# Redesigning a 72-residue minibinder against a class-III aminotransferase

The target is a class-III aminotransferase from Colletotrichum; the sequence shown may be one domain of it.

Target: MAGMLINHRVADALKKGSGSFSHGHTYQGHPVGCAAALEVQRIIREEDLVANVRKQGALLEKRLRYYLDDNPHVGNIRGKGLFWGIEFVMDRLTKEPFPRFEDIANKTYLIGFNDFGISLYPGMGTKDGVLGDHVLLAPAYTSTSEEIEEIASRTRDTVFQVFESIGTATRG

Starting binder: HRHYLGFSRKDMLANIVLLYLADEADPEKVEMFSGYIKGMDPEFQERFRELLEAVKNGPEAAKAFLARVESS

Predicted structure:
């Protein structure tokens, strides 16, 4: 108990949780201290999660753009924090979407899942509810930097393979 | 040989709330994700509407929504 009273994070959390909590009195009593300690733990956990989303979200953005911004079939990378979409186009200049029979979003999911050990969420209708293939990323808000790097690099590998396989099919 | 979950619905909702609490997006900018939500199942679209209402009502409502997401 005494060590918790010295920590500035604990003191700040007590102020946030109780509002007008009196610092000069005996909040150290066991029944009150137990309730206050649980409240403090909740507030600190919430602050740590917010900080992690900020940190890991910045890393995810940087790695996705580094890996994919120059891909000729990536029309947009949109998102914030740990929620991102990668939008696919036939032509980056015109932003022309793939026709439905190419099934780009579902191919991306299947190749990622089967060949690169990553689950991405396939979607369509980004442009107007009908056309516009994309995949979504929303990794765990508890992710570490190592996990975010793996997610980004496996997304890169998946996207590369999707469009390499389409190029291979047209060489025949 | 480890598999990574690049997306889950629960994590998506939590990430958006945590982004709002981090002051990375105001309530109007949370709506920027609506285009991606339109293609999802109706139950999830309703949960996203609940998220938008919580965010509009401020940080404490957003935290309560996060607690519900974590317990679901």
């Amino acid at each position: 108990m005494a060590g918790m009273l010295i920590n500035h994070r604990v003191a700040d959390a007590l102020k946030k949780g109780s509002g007008s909590f009196s610092h000069g009195h005996t909040y150290q009593g066991h029944p009150v201290g137990c309730a206050a300690a649980l409240e403090v733990q909740r507030i600190i956990r919430e602050e740590d999660l917010v900080a992690n989303v900020r940190k890991q979200g910045a890393l995810l953005e940087k790695r996705l753009r580094y890996y994919l911004d120059d891909n000729p079939h990536v029309g947009n990378i949109r998102g914030k924090g740990l929620f991102w979409g990668i939008e696919f186009v036939m032509d980056r200049l015109t932003k022309e979407p793939f026709p439905r029979f190419e099934d780009i979003a579902n191919k991306t999911y299947l190749i990622g899942f089967n060949d690169f050990g990553i689950s991405l969420y396939p979607g369509m209708g980004t442009k107007d509810g009908v056309l516009g293939d994309h995949v979504l990323l929303a990794p765990a808000y508890t992710s570490t930097s190592e996990e975010i790097e793996e997610i980004a690099s496996r997304t890169r590998d998946t996207v590369f393979q999707v469009f390499e396989s389409i190029g291979t099919a047209t060489r025949g | 040989h480890r598999h990574y979950l690049g997306f889950s619905r629960k994590d998506m909702l939590a990430n958006i709330v945590l982004l709002y609490l981090a002051d990375e997006a105001d309530p109007e900018k949370v709506e920027m994700f609506s285009g991606y939500i339109k293609g999802m199942d109706p139950e999830f679209q309703e949960r996203f509407r609940e998220l938008l209402e919580a965010v509009k009502n401020g940080p404490e409502a957003a935290k309560a929504f996060l607690a519900r997401v974590e317990s679901s």

Everything here, structures and outcomes alike, is computed from how a model rates each interface, and nothing has been measured.

1. The first design carries R2W, R9D and L19I. In the starting binder, R2, in the N-terminal loop, forms a salt bridge with the target's E147, and its backbone hydrogen-bonds to R154. On helix 1, R9 hydrogen-bonds to Y121 and L19 lies along K80. On this prediction, the three mutations together would make binding no different, so the starting binder remains the working design. W2 only grazes G117 and R154, D9 has no steady partner, and I19 keeps K80 and adds G81. The contacts lost at 2 and 9 would suggest a penalty, and the model doesn't show one.

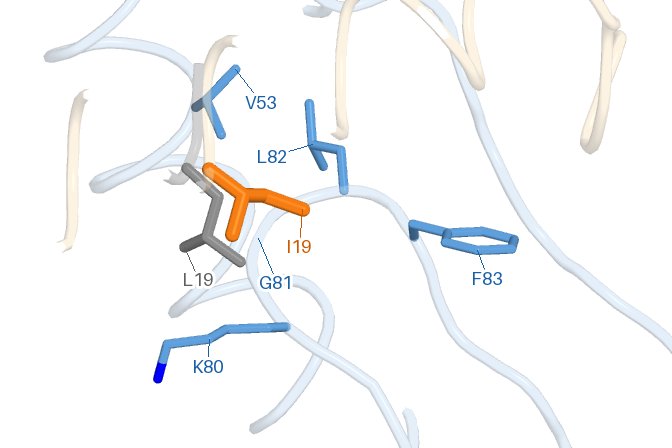
Close-up of L19I, with the old side chain gray, the new one orange and the target's residues, including K80, G81 and F83, blue. The close-ups each come from a single predicted structure, whose polar contacts are dashed; a bond that most other predictions lack is treated as absent in the text.

2. The next design combines H3D, Y36T and M40F. The binder's H3, in the N-terminal loop, sits against the target's F113, G117 and I118 and hydrogen-bonds to S119. Y36, on helix 2, covers F83, G85, T126, H134 and L136 and hydrogen-bonds to E87, while M40, in a loop, rests on Y121. The computed verdict on the trio is strongly detrimental, and the working design stays as it was. D3 finds no steady partner, T36 has only slight contact with F83 and L136, and F40 still meets Y121. Threonine is probably too small to replace tyrosine's broad aromatic face, though the loss at H3 may matter as much.

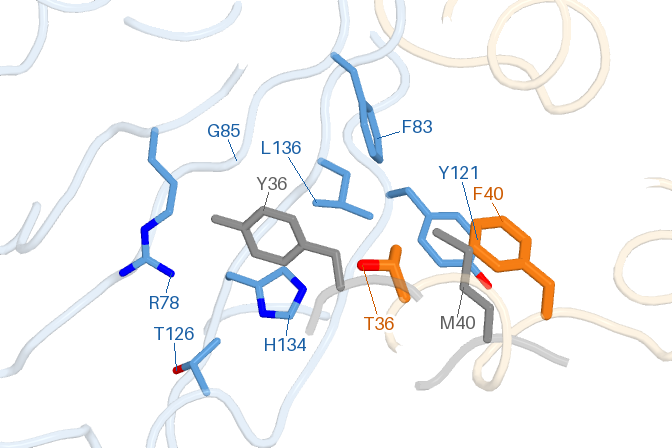
Close-up of Y36T and M40F, with the target's F83, G85, Y121, H134 and L136 among the residues drawn.

3. This design brings D11N, Y36W and K38R. The binder's D11, on helix 1, touches the target's P139 and A140; Y36 has the contacts just described; K38, on helix 2, touches nothing steadily. It would seem that this set leaves predicted affinity higher, and all three mutations are carried forward. N11 keeps its neighbors and R38 still has none. W36 gives up the hydrogen bond to E87 but still lies against it, and reaches R78 as well. Tryptophan's larger aromatic surface is a plausible reason for the gain, though the mutations were not separated.

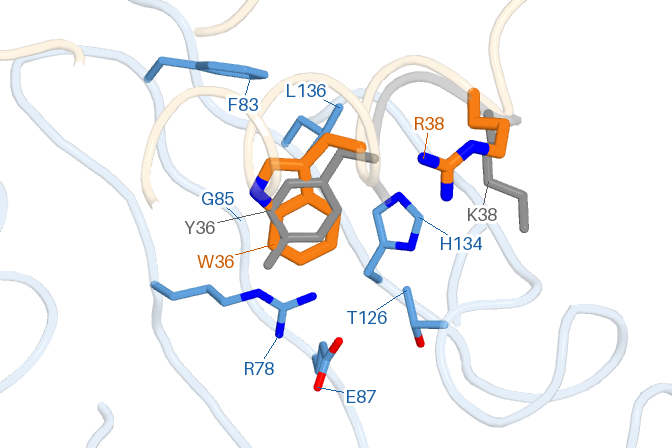
Close-up of Y36W and K38R, with the target's R78, F83, G85, E87, H134 and L136 among the residues drawn.

4. Now come E24Q, A25V and K63R. The binder's E24, in the loop after helix 1, pairs its charge with the target's R54 and also contacts K80. A25 beside it has no steady contact, and K63, on helix 4, forms a salt bridge with E46. On this prediction, the trio would make binding weaker, and it is set aside. Q24 has only light contact with R54 and K80, and V25 grazes K80. R63 keeps the salt bridge to E46 but also comes near R42, another positive charge. Losing the charge pair at R54 may contribute.

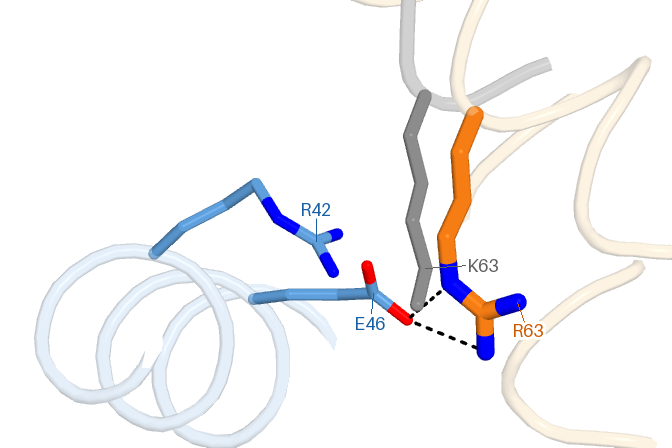
Close-up of K63R, with the target's R42 and E46.

5. The fifth design has L21E, F33Y and E70K. The binder's L21, near the end of helix 1, lightly touches the target's V50. F33, on helix 2, sits on K80 and F83. E70, near the end of helix 4, forms a salt bridge with R45 and hydrogen-bonds to Y141. The computed verdict is strongly detrimental, and the working design is unchanged. The binder settles differently: E21 lands near C34 and A37, while Y33 and K70 have no steady partners. At position 70, swapping a negative charge for a positive one beside R45 probably hurts.

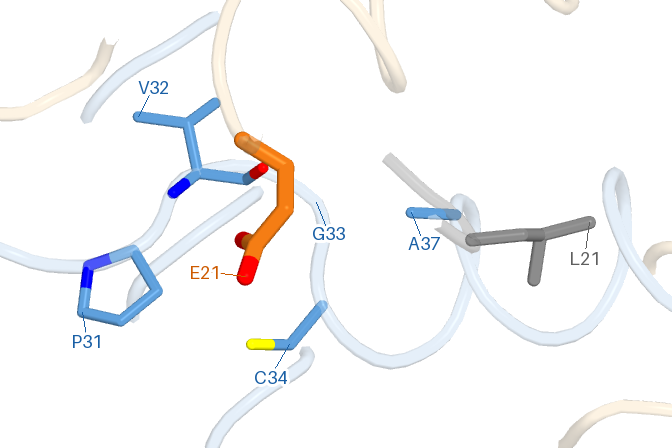
Close-up of L21E, with the old binder laid onto the new pose and the target's P31, V32, G33, C34 and A37.

6. Here helix 1 takes N11Y, A14L and N15W. In the working design, N11 touches the target's P139 and A140, A14 sits against Y141, and the side chain of N15 hydrogen-bonds to the backbone of L82 and P139. It would seem that this combination leaves predicted affinity far lower, and it is dropped. The model cannot place this variant reliably, so its new contacts can't be read. Three larger side chains on one helix face may simply not fit, and tryptophan cannot be counted on to replace asparagine's hydrogen bonds.

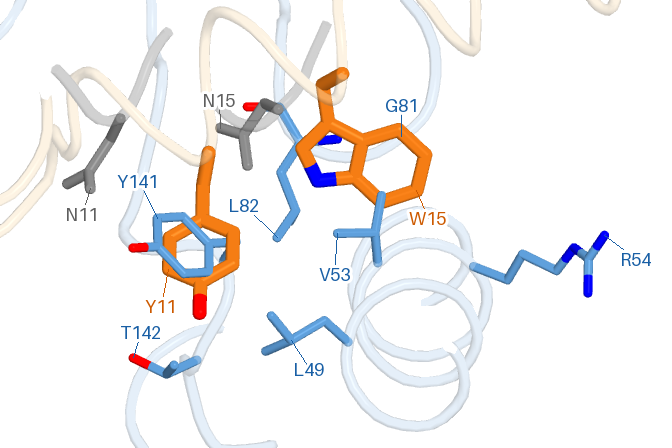
Close-up of N15W and N11Y, with the variant laid onto the earlier design's pose and the target's L49, V53, L82 and Y141 among the residues drawn.

7. The seventh design places three tryptophans: L5W, G6W and E24W. In the binder's N-terminal loop, L5 shares backbone hydrogen bonds with the target's G117 and S119 and its side chain meets E150 and I151. G6 lies lightly across several residues from I118 to I151, and E24 has its salt bridge with R54. On this prediction, the trio would make binding much weaker, and the working design stands. W5 retains only I118, W6 skims S119 and A138, and W24 has no steady contact. Bulky rings probably disturb a loop that relies on close backbone pairing.

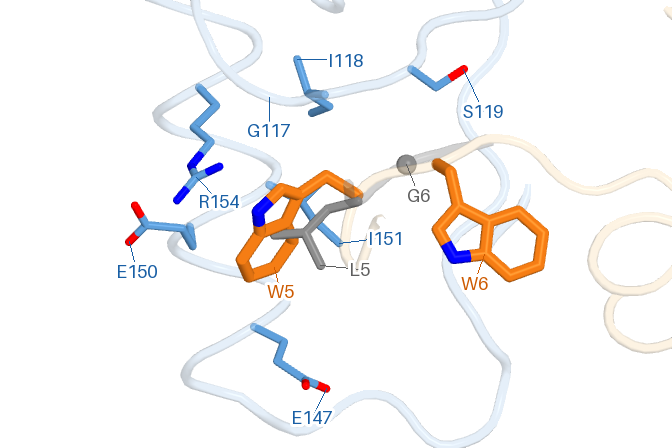
Close-up of L5W and G6W, with the target's G117, I118, S119, E150 and I151 among the residues drawn.

8. The same loop changes again with L5P and G6T, alongside L21T on helix 1. The old residues are those already met: L5 paired with the target's G117 and S119, G6 close to that strand edge, and L21 lightly against V50. The computed verdict is strongly detrimental, and none of the three is kept. The binder shifts, P5 merely brushes S119, and T21 touches nothing steadily. T6 does form hydrogen bonds with S119 and A138, yet this doesn't rescue the design. Proline's limited capacity for backbone hydrogen bonding is a likely factor.

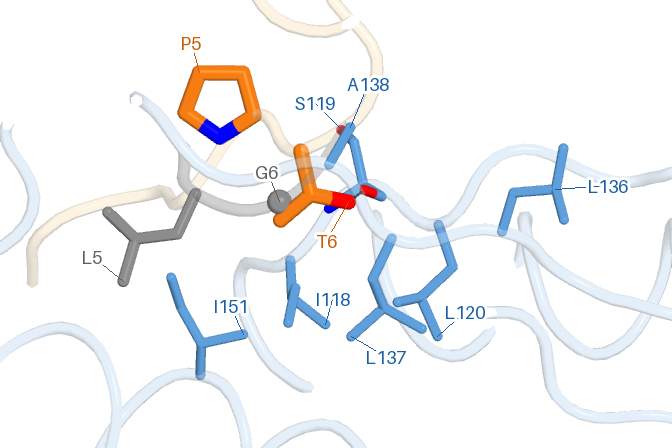
Close-up of G6T and L5P, with the target's I118, S119, L137, A138 and I151 among the residues drawn.

9. This design pairs L5M with L18K and A22Y on helix 1. The binder's L18 nestles among the target's L49, V50, V53 and Y141, and the backbone of A22 hydrogen-bonds to R54; L5 is as before. It would seem that the set leaves predicted affinity far lower, so the working design holds. M5 has only faint contacts, K18 loses L49, and Y22 contacts V50 and R54 while E24 loses its salt bridge with R54. A charged lysine probably suits this largely greasy pocket poorly.

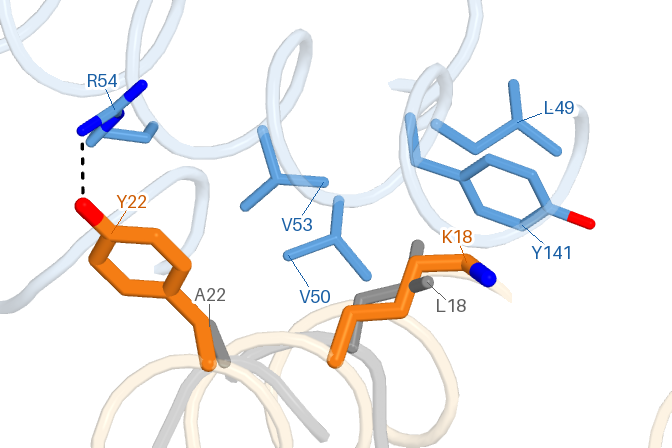
Close-up of L18K and A22Y, with the target's L49, V50, V53, R54 and Y141.

10. F33Y returns, now with F44T and E70L. The binder's F33 rests on the target's K80 and F83, F44 on helix 3 has no steady contact, and E70 has its salt bridge with R45 and its contacts with Y141. On this prediction, the trio would make binding stronger, and it is carried forward. Y33 keeps F83, T44 remains without a partner, and L70 gives up R45 to lie against L49 and Y141. A greasy side chain fits that pair well, which may outweigh the lost charge pairing.

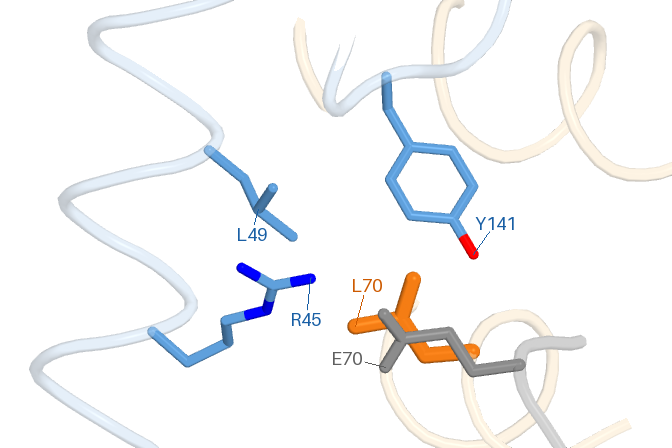
Close-up of E70L, with the target's R45, L49 and Y141.

11. Next are R2Q, M12V and A22M. In the updated working design, the binder's R2 sits on the target's F113, M12 on helix 1 meets F83, and A22 touches R54 and hydrogen-bonds to it through its backbone. The computed verdict is detrimental, and the three are discarded. Q2 loses steady contact and V12 keeps F83. M22 reaches V53 and R54, but the backbone hydrogen bond is gone. Extra bulk at 22 may therefore cost more than it adds.

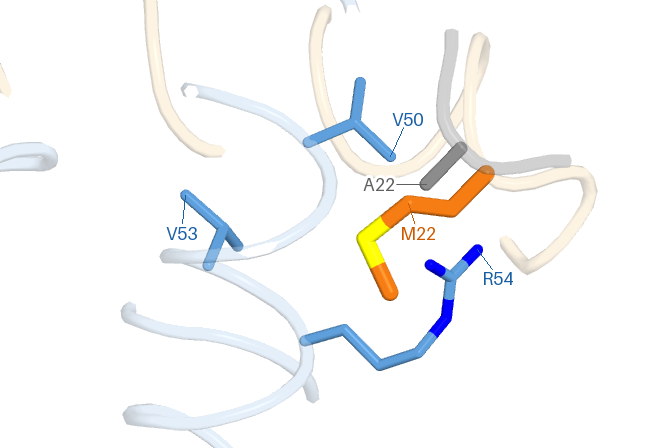
Close-up of A22M, with the target's V50, V53 and R54.

12. The twelfth design carries F7T, S8F and A22Y. The binder's F7, in the N-terminal loop, covers the target's Y121, L136, L137 and A138 and shares backbone hydrogen bonds with S119. S8 lightly touches A138, and A22 holds R54. It would seem that this set leaves predicted affinity where it was, so nothing is carried forward. The binder moves: T7 now meets A2, F8 covers Y121, L136 and A138, and Y22 meets V50. The aromatic ring at 8 may compensate for the one removed at 7.

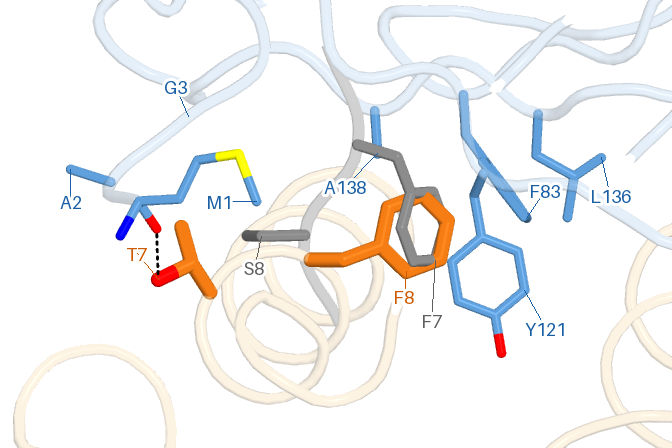
Close-up of F7T and S8F, with the old binder laid onto the new pose and the target's A2, Y121, L136 and A138 among the residues drawn.

13. E24Q and K63R reappear, this time with L19A. The binder's L19 lies against the target's V53 and K80, E24 has its salt bridge with R54, and K63 rests on E46. On this prediction, the trio would make binding stronger, and all three mutations are kept. A19 makes only light contact, and Q24 stays on R54 without the charge pair. R63 forms a salt bridge with E46, a plausible source of the gain. The first two mutations also featured in a weaker set with A25V, so their effect may depend on their company.

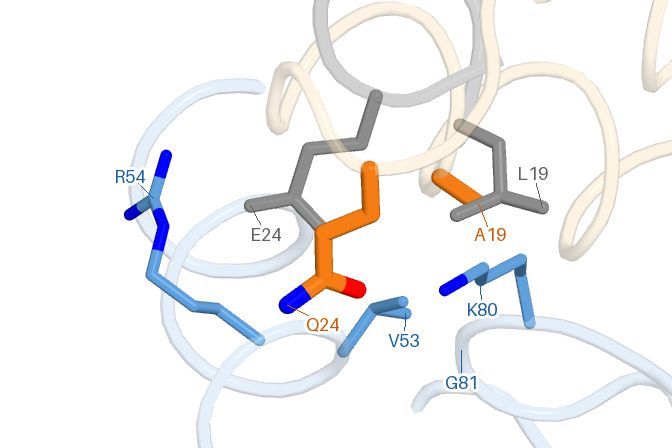
Close-up of E24Q and L19A, with the target's V53, R54, K80 and G81.

14. This design combines Q24E, W36Y and L70A. The binder's Q24 touches the target's R54. W36 spans R78, F83, W84, G85, H134 and L136 and hydrogen-bonds to E87, and L70 lies on L49 and Y141. The computed verdict is detrimental, and the working design stays. E24 turns to K80, Y36 keeps E87 but loses R78 and W84, and A70 only brushes Y141. Smaller side chains at 36 and 70 cover less of the target, a likely reason for the drop.

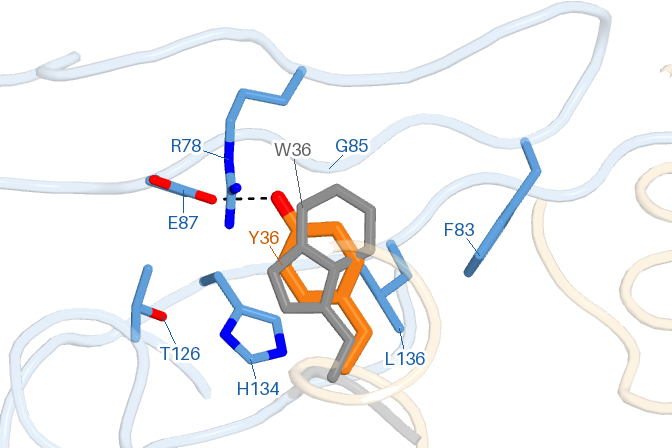
Close-up of W36Y, with the target's R78, F83, G85, E87, H134 and L136 among the residues drawn.

15. The last design has F7Q, L21V and A22I. The binder's F7 covers the target's Y121, L136 and A138 and pairs with S119 through its backbone, L21 meets V50, and A22 has its backbone hydrogen bond to R54. It would seem that the set leaves predicted affinity far lower, and it is not adopted. Q7 keeps only S119 and Y121, V21 loses V50, and I22 gains V53 and K80 but not the backbone bond. A polar glutamine is probably a poor substitute for phenylalanine on this greasy surface.

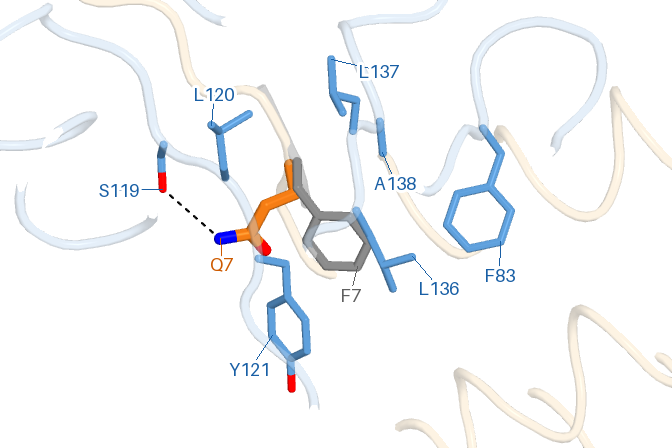
Close-up of F7Q, with the target's S119, Y121, L136, L137 and A138 among the residues drawn.

The best design is therefore the one from the thirteenth round, with D11N, L19A, E24Q, F33Y, Y36W, K38R, F44T, K63R and E70L. Its predicted binding is far stronger than the starting binder's.

Final binder: HRHYLGFSRKNMLANIVLAYLADQADPEKVEMYSGWIRGMDPETQERFRELLEAVKNGPEAARAFLARVLSS

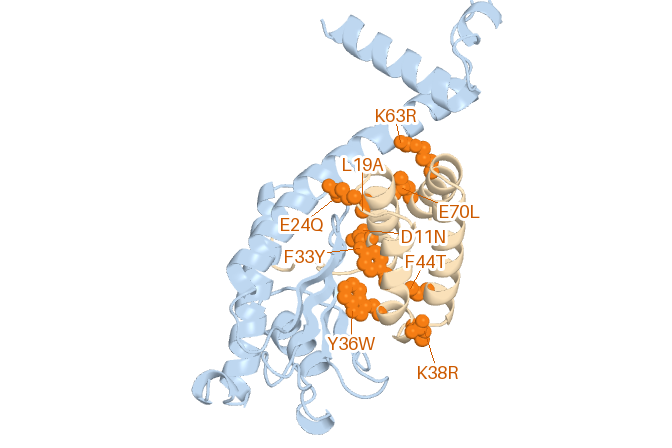
The whole final complex, with the target pale blue, the binder pale orange, and the side chains that differ from the start shown as orange spheres.

What does this target want from a binder? The predictions favor a broad aromatic at 36, tryptophan over tyrosine, spread across F83, G85, H134 and L136; threonine there appears only in a much weaker set. They favor leucine at 70, against L49 and Y141, over glutamate, lysine or alanine. Leucines at 18 and 21 suit the greasy helix face around V50, and every set that replaced either one fared much worse. Phenylalanine at 7 suits Y121, L136 and A138, though an aromatic at 8 may stand in for it.

The loop at 5 and 6 seems to work through backbone pairing with G117, S119 and A138, so proline and bulky rings are best avoided there. At 22, small alanine looks safest, since no larger residue brought a gain. N15 is worth keeping for its hydrogen bonds, and a positive charge at 63 suits E46. Position 24 remains open, as glutamate and glutamine each appear in better and worse company. Because mutations were always tested in threes, these are leanings rather than isolated effects.